The target is polyhydroxyalkanoic acid synthase from Alphaproteobacteria.

Target sequence, possibly a single domain of the enzyme: MSNPLVIDIPHKLDRAEVRRRMAAKVGDLPKHIPGGMAEVRSSWPSEDRMNVVVSAMGQDVVCDLDVQDHLVRVSLVLPPLLGMMSGMIEAVVRERGRSVLEDKRKD

Starting nanobody, numbered sequentially along the chain: QVQLQESGGGLVQAGGSLRLSCAASGSTSGIAFRGWYRQAPGKQRELVAVIGSRSASYADSVKGRFTISRDNAKNTVYLQMDSLRPEDTAVYYCNAIEESPNPKFYWGQGTQVTVSS

Computed backbone of the complex, before any changes:
Amino acid sequence: MSNPLVIDIPHKLDRAEVRRRMAAKVGDLPKHIPGGMAEVRSSWPSEDRMNVVVSAMGQDVVCDLDVQDHLVRVSLVLPPLLGMMSGMIEAVVRERGRSVLEDKRKD
Amino acid sequence: QVQLQESGGGLVQAGGSLRLSCAASGSTSGIAFRGWYRQAPGKQRELVAVIGSRSASYADSVKGRFTISRDNAKNTVYLQMDSLRPEDTAVYYCNAIEESPNPKFYWGQGTQVTVSS
């Protein structure tokens, strides 16, 4: 099996706000997957840890999200078939994470 | 702005072979990955094979039987399908991915592959 891809997404929010946005936005993940036929399963094994499994196009991507004071650490386990796209997947996760955790109250 | 055209589908007996082709046209310089997906009746579309600049990868169900390849002069990607089985019956779609933090996906129209027993 492959090693996890680890991505740190910085934020300027408190943890409660991060948790709320993550919970509110996980249902939107299928809208960003090509083909539009994806299942997303999520759970919170603890207050600051979220597990997400995205099943699409015959592949499962397992995500662990660790909410910290200044970042969310995203650990992705990619199936081998998607391994060559890991650089692009990392870029996508960083951009989506940045957008979700953007501090609209201001800079 | 990228158009993809599949060809080569058809009816074949189990154990036989087919070669699918996917010609790309338009603004292709940003395309980092080309691939083949398939969708059987009543099932979700699944990734079958993908080729990047340096390597190719395959779904376990086709590994050893299918080969993806590229002819850059013709801007065409192929899927050689050997030792075909009835469970390979599906519409096959080629795909191209423009690499970016907001990737753009291009799809062909699909070509039917039917494998009879």

All structures and binding outcomes here are computed predictions, with no affinity measurements behind them.

## Step 1: Gly52 and Ala59

With asparagine in place of Gly52 and glutamine in place of Ala59, both in CDR2, the nanobody is a better predicted binder. Glycine, lacking a side chain, only grazes the target's loop residue Met84, whereas asparagine packs against it. Position 59 stays at the fringe of target Leu81, so the added packing at 52 is the likelier cause. This design becomes the current lead.

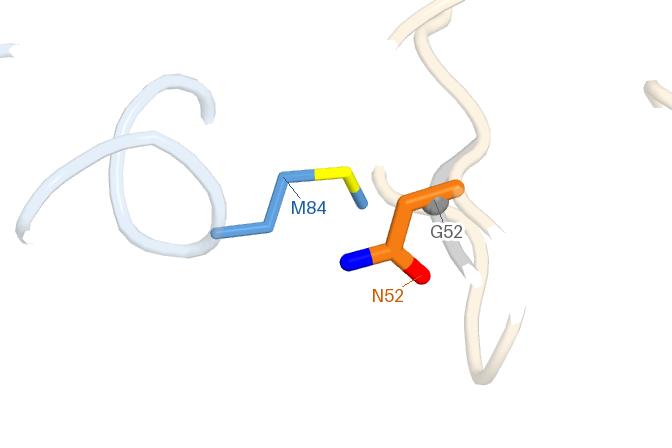
Asparagine in place of Gly52 by target Met84, with the old side chain gray, the new one orange and the target blue. In every panel, a dashed line is a polar contact in that particular model; the discussion ignores those that don't recur across predictions.

## Step 2: Ser55, Gln59 and Phe105

Arginine in place of Ser55, alanine in place of Gln59 and glutamine in place of CDR3's Phe105 give a poorer predicted binder. Arginine reaches target Met84 better than serine does, and position 59 remains peripheral. Glutamine still meets target Pro34, but a polar amide may suit that proline less well than an aromatic ring. The current lead stands.

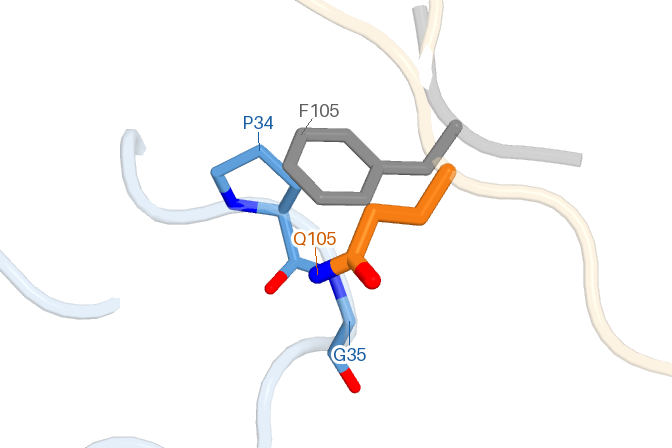
Glutamine in place of Phe105, with target Pro34 and Gly35.

## Step 3: Phe33 and Ser55

A variant with tyrosine in place of CDR1's Phe33 and arginine in place of Ser55 is expected to be a weaker binder. Phenylalanine lies against the target's Met84, Met85 and Met88. Tyrosine loses Met84, while the binder's Val50 and Ile97 lose Met85. The added hydroxyl may disturb this nonpolar cluster, despite arginine's packing on Met84. Neither substitution is kept.

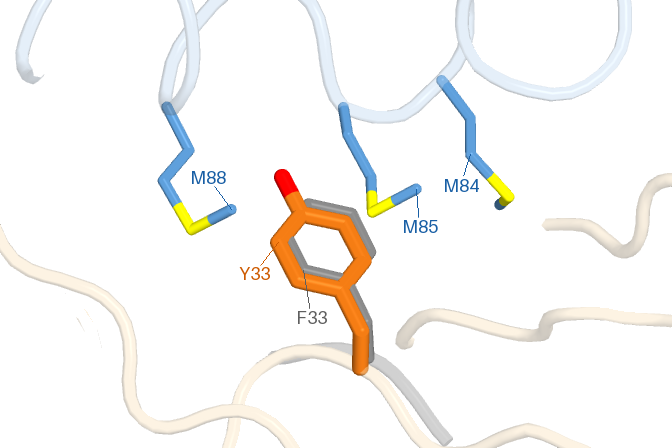
Tyrosine in place of Phe33, with target Met84, Met85 and Met88.

## Step 4: Val50, Ser57 and Gln59

Proline in place of Val50, alanine in place of Ser57 and lysine in place of Gln59 make this CDR2 variant a better predicted binder. Valine packs against target Met84 and Met85; proline keeps Met84 and trades Met85 for the helical Leu81. Its compact, nonpolar ring plausibly fits there, although the step does not isolate it. Positions 57 and 59 only skim the target, before and after. All three substitutions enter the current lead.

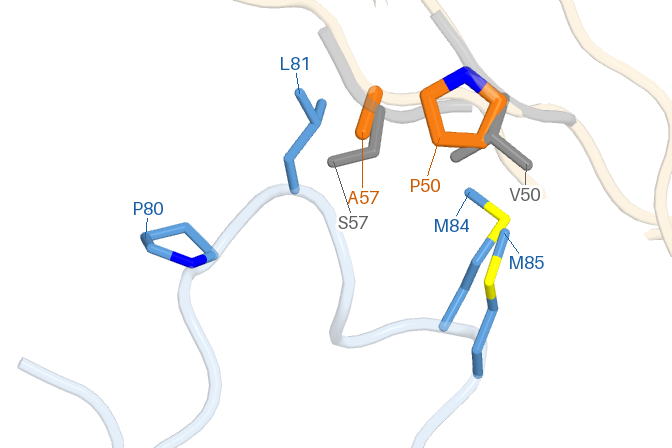
Proline in place of Val50 and alanine in place of Ser57, with target Pro80, Leu81, Met84 and Met85.

## Step 5: Tyr58, Glu99 and Pro103

Next come aspartate in place of Tyr58, methionine in place of Glu99 and methionine in place of Pro103, and the result is a much poorer predicted binder. No reliable bound structure emerges. In the current lead, Tyr58 brushes target Leu81, while CDR3's Glu99 and Pro103 rest on the helical Met88, with Pro103 also on Val92. Losing the rigid proline may loosen CDR3, or aspartate may be unwelcome near leucine. The variant is dropped.

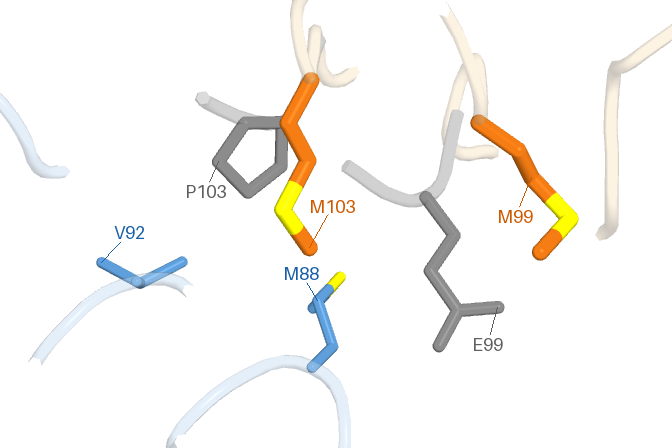
Methionine in place of both Pro103 and Glu99, overlaid on the earlier pose, with target Met88 and Val92.

## Step 6: Lys59, Asn102 and Phe105

With alanine in place of Lys59, glycine in place of Asn102 and glutamine in place of Phe105, the design is expected to be a far weaker binder. Asparagine's light touch on target Glu95 and Arg96 disappears, and the neighboring binder residue Pro101 lets go of target Ala91 and Glu95. The other two substitutions also appear in step 2 and again preserve their contacts, so a more flexible CDR3 tip may explain the larger loss. The current lead is retained.

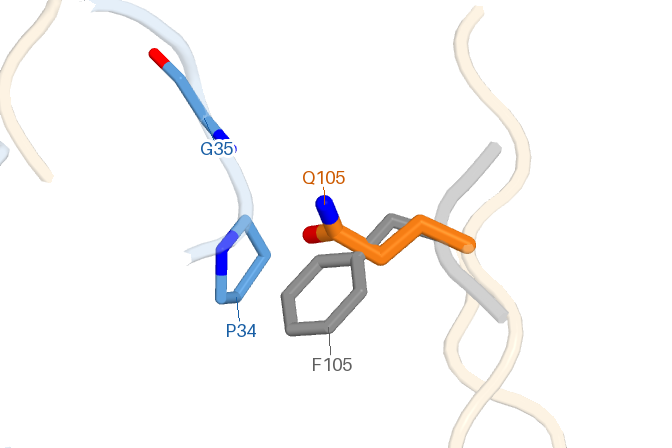
Glutamine in place of Phe105, beside target Pro34 and Gly35.

## Step 7: Ile51 and Ser55

Glutamate in place of Ile51 and tyrosine in place of Ser55 yield a much poorer predicted binder. Both original CDR2 residues scarcely reach target Met84, and the variant cannot be placed with confidence, so the contacts offer no explanation. This isoleucine usually faces a nanobody's core, where a charge could upset the fold. Both substitutions are discarded.

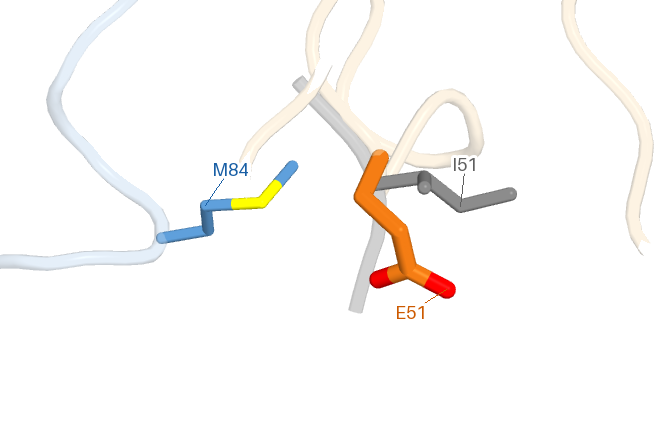
Glutamate in place of Ile51, overlaid on the earlier pose, with target Met84.

## Step 8: Phe33, Pro50 and Ser55

Combining isoleucine in place of Phe33, glycine in place of Pro50 and arginine in place of Ser55 gives a design expected to be a much weaker binder. Isoleucine keeps phenylalanine's methionine partners, but glycine loses target Leu81 and only grazes Met84.

The rest of CDR2 rearranges its contacts. Arg55 packs on target Met84 and hydrogen-bonds to the backbone of target Gly83, Asn52 swaps packing on Met84 for a bond to its backbone, and Ala57 settles against Leu81 and Met84. These gains apparently cannot offset the missing rings at 33 and 50, and the current lead stays.

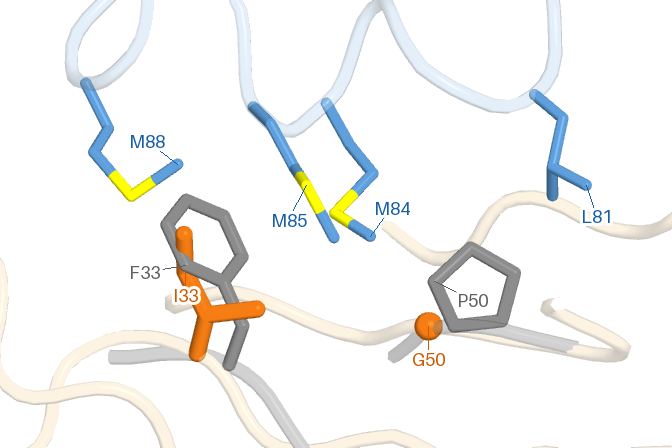
Isoleucine in place of Phe33 and glycine in place of Pro50, with target Leu81, Met84, Met85 and Met88.

## Step 9: Phe33, Lys59 and Glu99

A far poorer predicted binder results from leucine in place of Phe33, threonine in place of Lys59 and aspartate in place of Glu99. Its binding geometry is too uncertain to read. Lys59 is marginal in the current lead, but Phe33 and Glu99 both lie on target Met88. Leucine offers less surface and aspartate holds its charge closer to the backbone, so either could spoil that packing. Nothing carries forward.

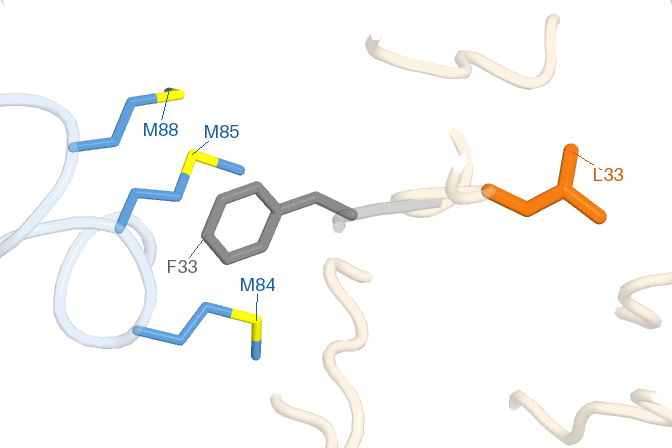
Leucine in place of Phe33, overlaid on the earlier pose, with target Met84, Met85 and Met88.

## Step 10: Ala56, Tyr58 and Phe105

Threonine in place of Ala56, tryptophan in place of Tyr58 and tyrosine in place of Phe105 produce a variant expected to be a far weaker binder. No dependable complex is predicted. The original residues respectively skim target Met84, skim Leu81 and pack against Pro34. Every replacement is larger, so crowding is possible, but the cause is unresolved. The current lead is unchanged.

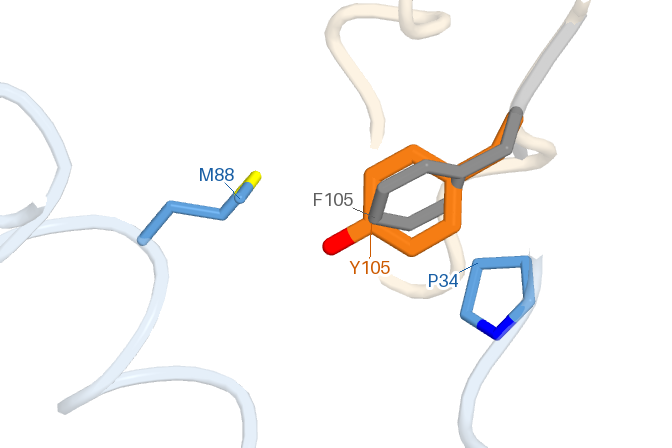
Tyrosine in place of Phe105, overlaid on the earlier pose, with target Pro34 and Met88.

## Step 11: Ser55, Glu99 and Asn102

With arginine in place of Ser55, alanine in place of Glu99 and phenylalanine in place of Asn102, the nanobody is expected to be a stronger binder. Arginine's long side chain packs against target Met84, which serine hardly reaches. Alanine keeps the contact with target Met88 while removing a charge beside it. Phenylalanine turns a glancing contact with target Glu95 into packing, presumably on the glutamate's nonpolar stem.

Arg55 also appears in poorer variants in steps 2, 3 and 8, so its value may depend on its partners. The three substitutions together join the current lead.

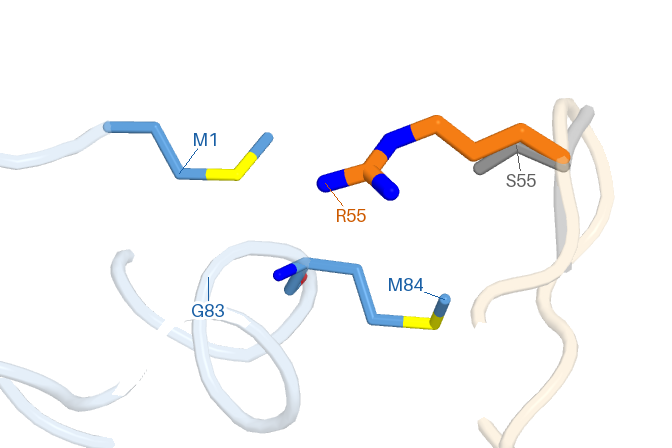
Arginine in place of Ser55, with target Met1, Gly83 and Met84.

## Step 12: Pro50, Tyr58 and Phe105

The design with leucine in place of Pro50, phenylalanine in place of Tyr58 and leucine in place of Phe105 is a poorer predicted binder. Leu50 packs on target Met84 and Met85, as valine does earlier, and gives up Leu81. Position 58 remains marginal and Leu105 still meets target Pro34. Losing the Leu81 contact or the aromatic face at 105 could account for the decline. The current lead holds.

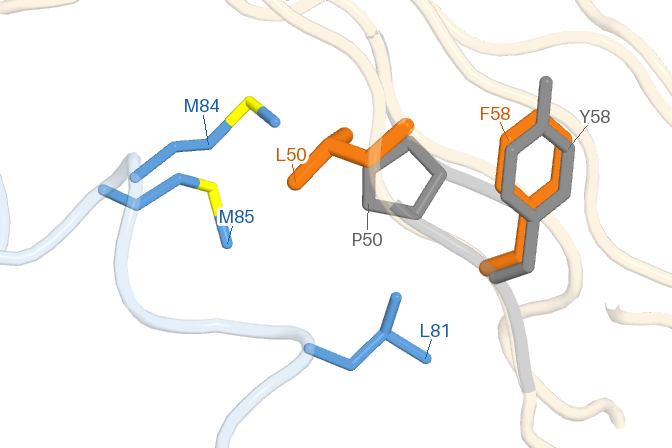
Leucine in place of Pro50 and phenylalanine in place of Tyr58, with target Leu81, Met84 and Met85.

## Step 13: Phe33, Ser100 and Pro101

Isoleucine in place of Phe33, threonine in place of Ser100 and leucine in place of Pro101 leave the nanobody a poorer predicted binder. Here isoleucine retains target Met85 but loses Met84 and Met88. Positions 100 and 101 keep their partners on the target helix, yet the binder's Phe102 slips off Glu95, perhaps because the loop shifts without its proline. The variant is set aside.

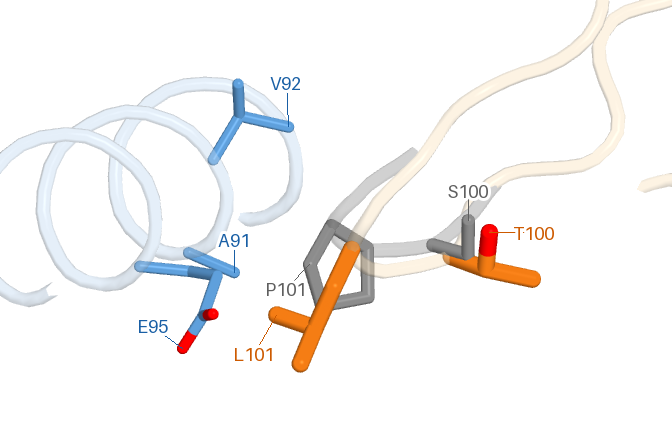
Leucine in place of Pro101 and threonine in place of Ser100, with target Ala91, Val92 and Glu95.

## Step 14: Phe33 and Phe102

A weaker binder is expected with leucine in place of Phe33 and asparagine in place of Phe102. Leucine holds target Met84 and Met85 but misses Met88, and the binder's Ile97 loses Met85. Asparagine makes only faint contact with target Glu95. Both smaller side chains seem to cover the target less well, and the current lead keeps its phenylalanines.

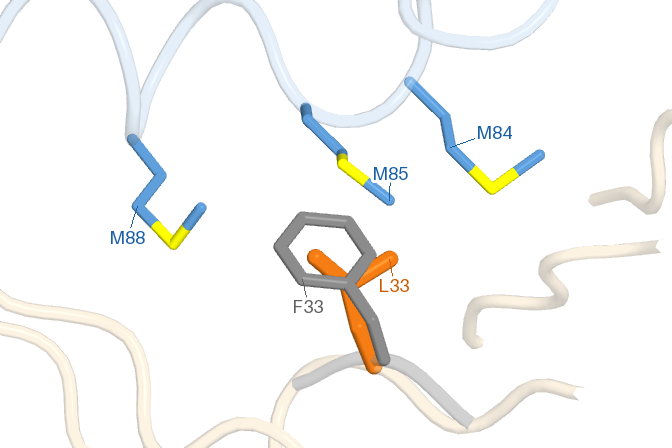
Leucine in place of Phe33, with target Met84, Met85 and Met88.

## Step 15: Ala57, Ile97 and Ala99

Valine in place of Ala57, tyrosine in place of Ile97 and methionine in place of Ala99 make a much poorer predicted binder. Valine gains packing on target Leu81, and the binder's framework Gln44 hydrogen-bonds to the backbone of target Gly58. In CDR3, however, tyrosine keeps target Met88 but loses Met85, and Met99 moves from Met88 to Gly87. The binder's Pro101 and Phe102 lose their packing on the helix, suggesting that the added bulk displaces the loop. These substitutions are not adopted.

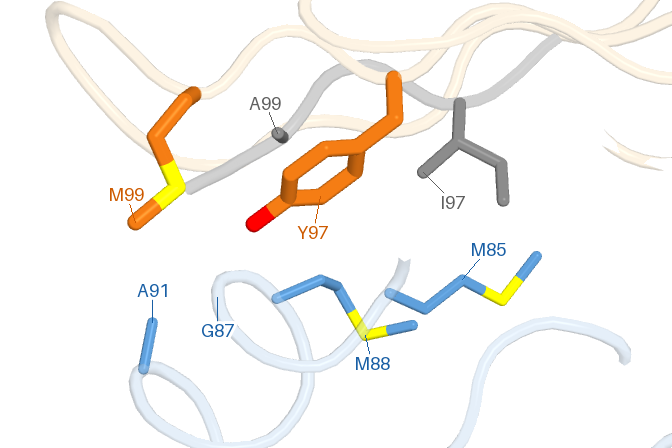
Tyrosine in place of Ile97 and methionine in place of Ala99, with target Met85, Gly87, Met88 and Ala91.

## Step 16: Pro50, Asn52 and Ala56

Given valine in place of Pro50, aspartate in place of Asn52 and serine in place of Ala56, the design is expected to be a weaker binder. Valine keeps target Met84 but not Leu81, and the binder's Ile97 loses Met85. Aspartate packs on Met84 as asparagine does, though its charge may be costly there, while position 56 stays peripheral. The current lead remains.

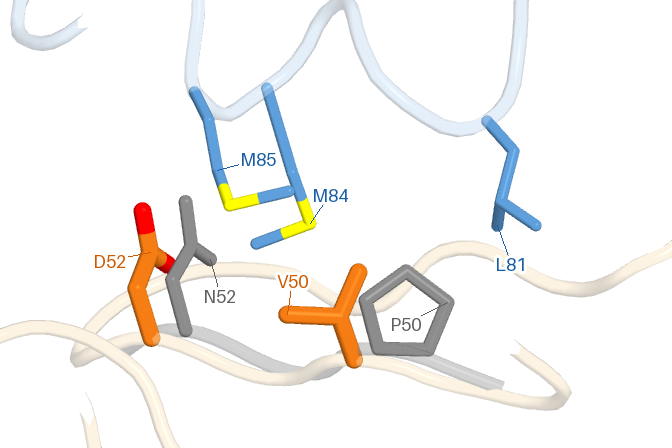
Valine in place of Pro50 and aspartate in place of Asn52, with target Leu81, Met84 and Met85.

## Step 17: Phe33 and Phe102

Leucine in place of Phe33 and serine in place of Phe102 give a far poorer predicted binder. As in step 14, Leu33 misses target Met88 and the binder's Ile97 loses Met85. Serine has no stable contact at all, the binder's Ala99 leaves Met88, and framework Trp107 leaves target Met57. The two steps differ only at 102, so the steeper decline traces to serine, which is probably too short to reach the helix. The variant is not kept.

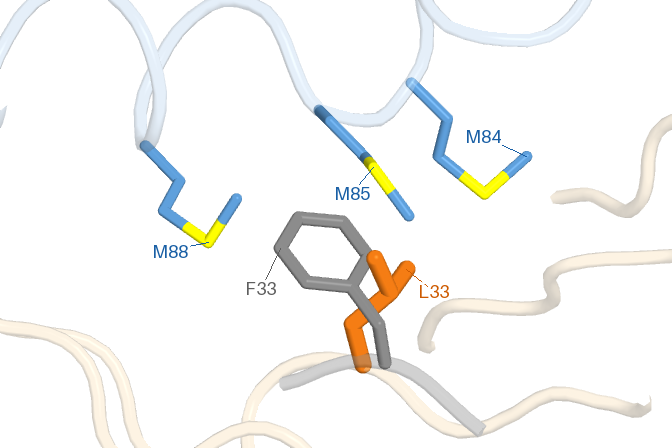
Leucine in place of Phe33, among target Met84, Met85 and Met88.

## What the predictions favor

The best design is the one from step 11, a far better predicted binder than the starting nanobody, with a confidently modelled interface. It carries Pro50, Asn52, Arg55, Ala57, Lys59, Ala99 and Phe102.

Final sequence: QVQLQESGGGLVQAGGSLRLSCAASGSTSGIAFRGWYRQAPGKQRELVAPINSRRAAYKDSVKGRFTISRDNAKNTVYLQMDSLRPEDTAVYYCNAIEASPFPKFYWGQGTQVTVSS

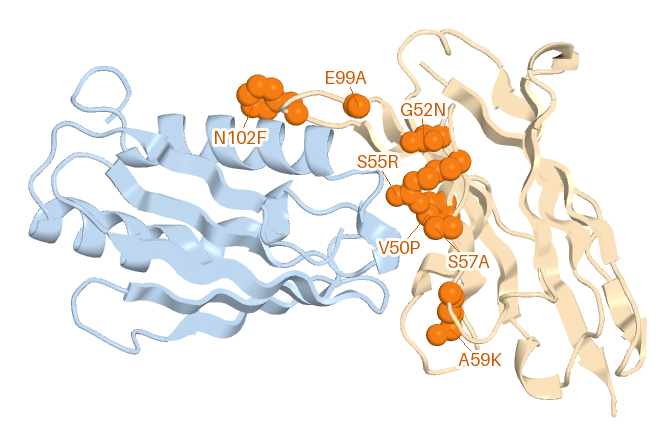
The final complex, with the target pale blue, the binder pale orange and side chains that differ from the start as orange spheres.

The predictions favor close nonpolar packing around the target's Leu81, Met84, Met85 and Met88. The binder's Phe33 spans the methionines, supported by Ile97 and a small, uncharged Ala99. Compact Pro50 bridges Leu81 and Met84, while Asn52 and Arg55 add side-chain surface against Met84.

Along the target helix bearing Ala91, Val92 and Glu95, the favored CDR3 has a large aromatic residue at 102 between rigid prolines at 101 and 103. Binder Phe105 covers target Pro34. In the framework, Tyr37 and Trp107 pack on target Met57, and Leu47 forms a backbone hydrogen bond with it while packing on Leu81, though none of these three is varied here.

Most evidence comes from combined substitutions, so single-position preferences are inferences. With that limit, the predictions argue against replacing Phe33, Phe105 or the interface prolines, adding bulk at 97 and 99, putting glycine or serine at 102, and placing acidic residues at 51, 52 or 58. New hydrogen bonds do not rescue the variants here that lose nonpolar packing.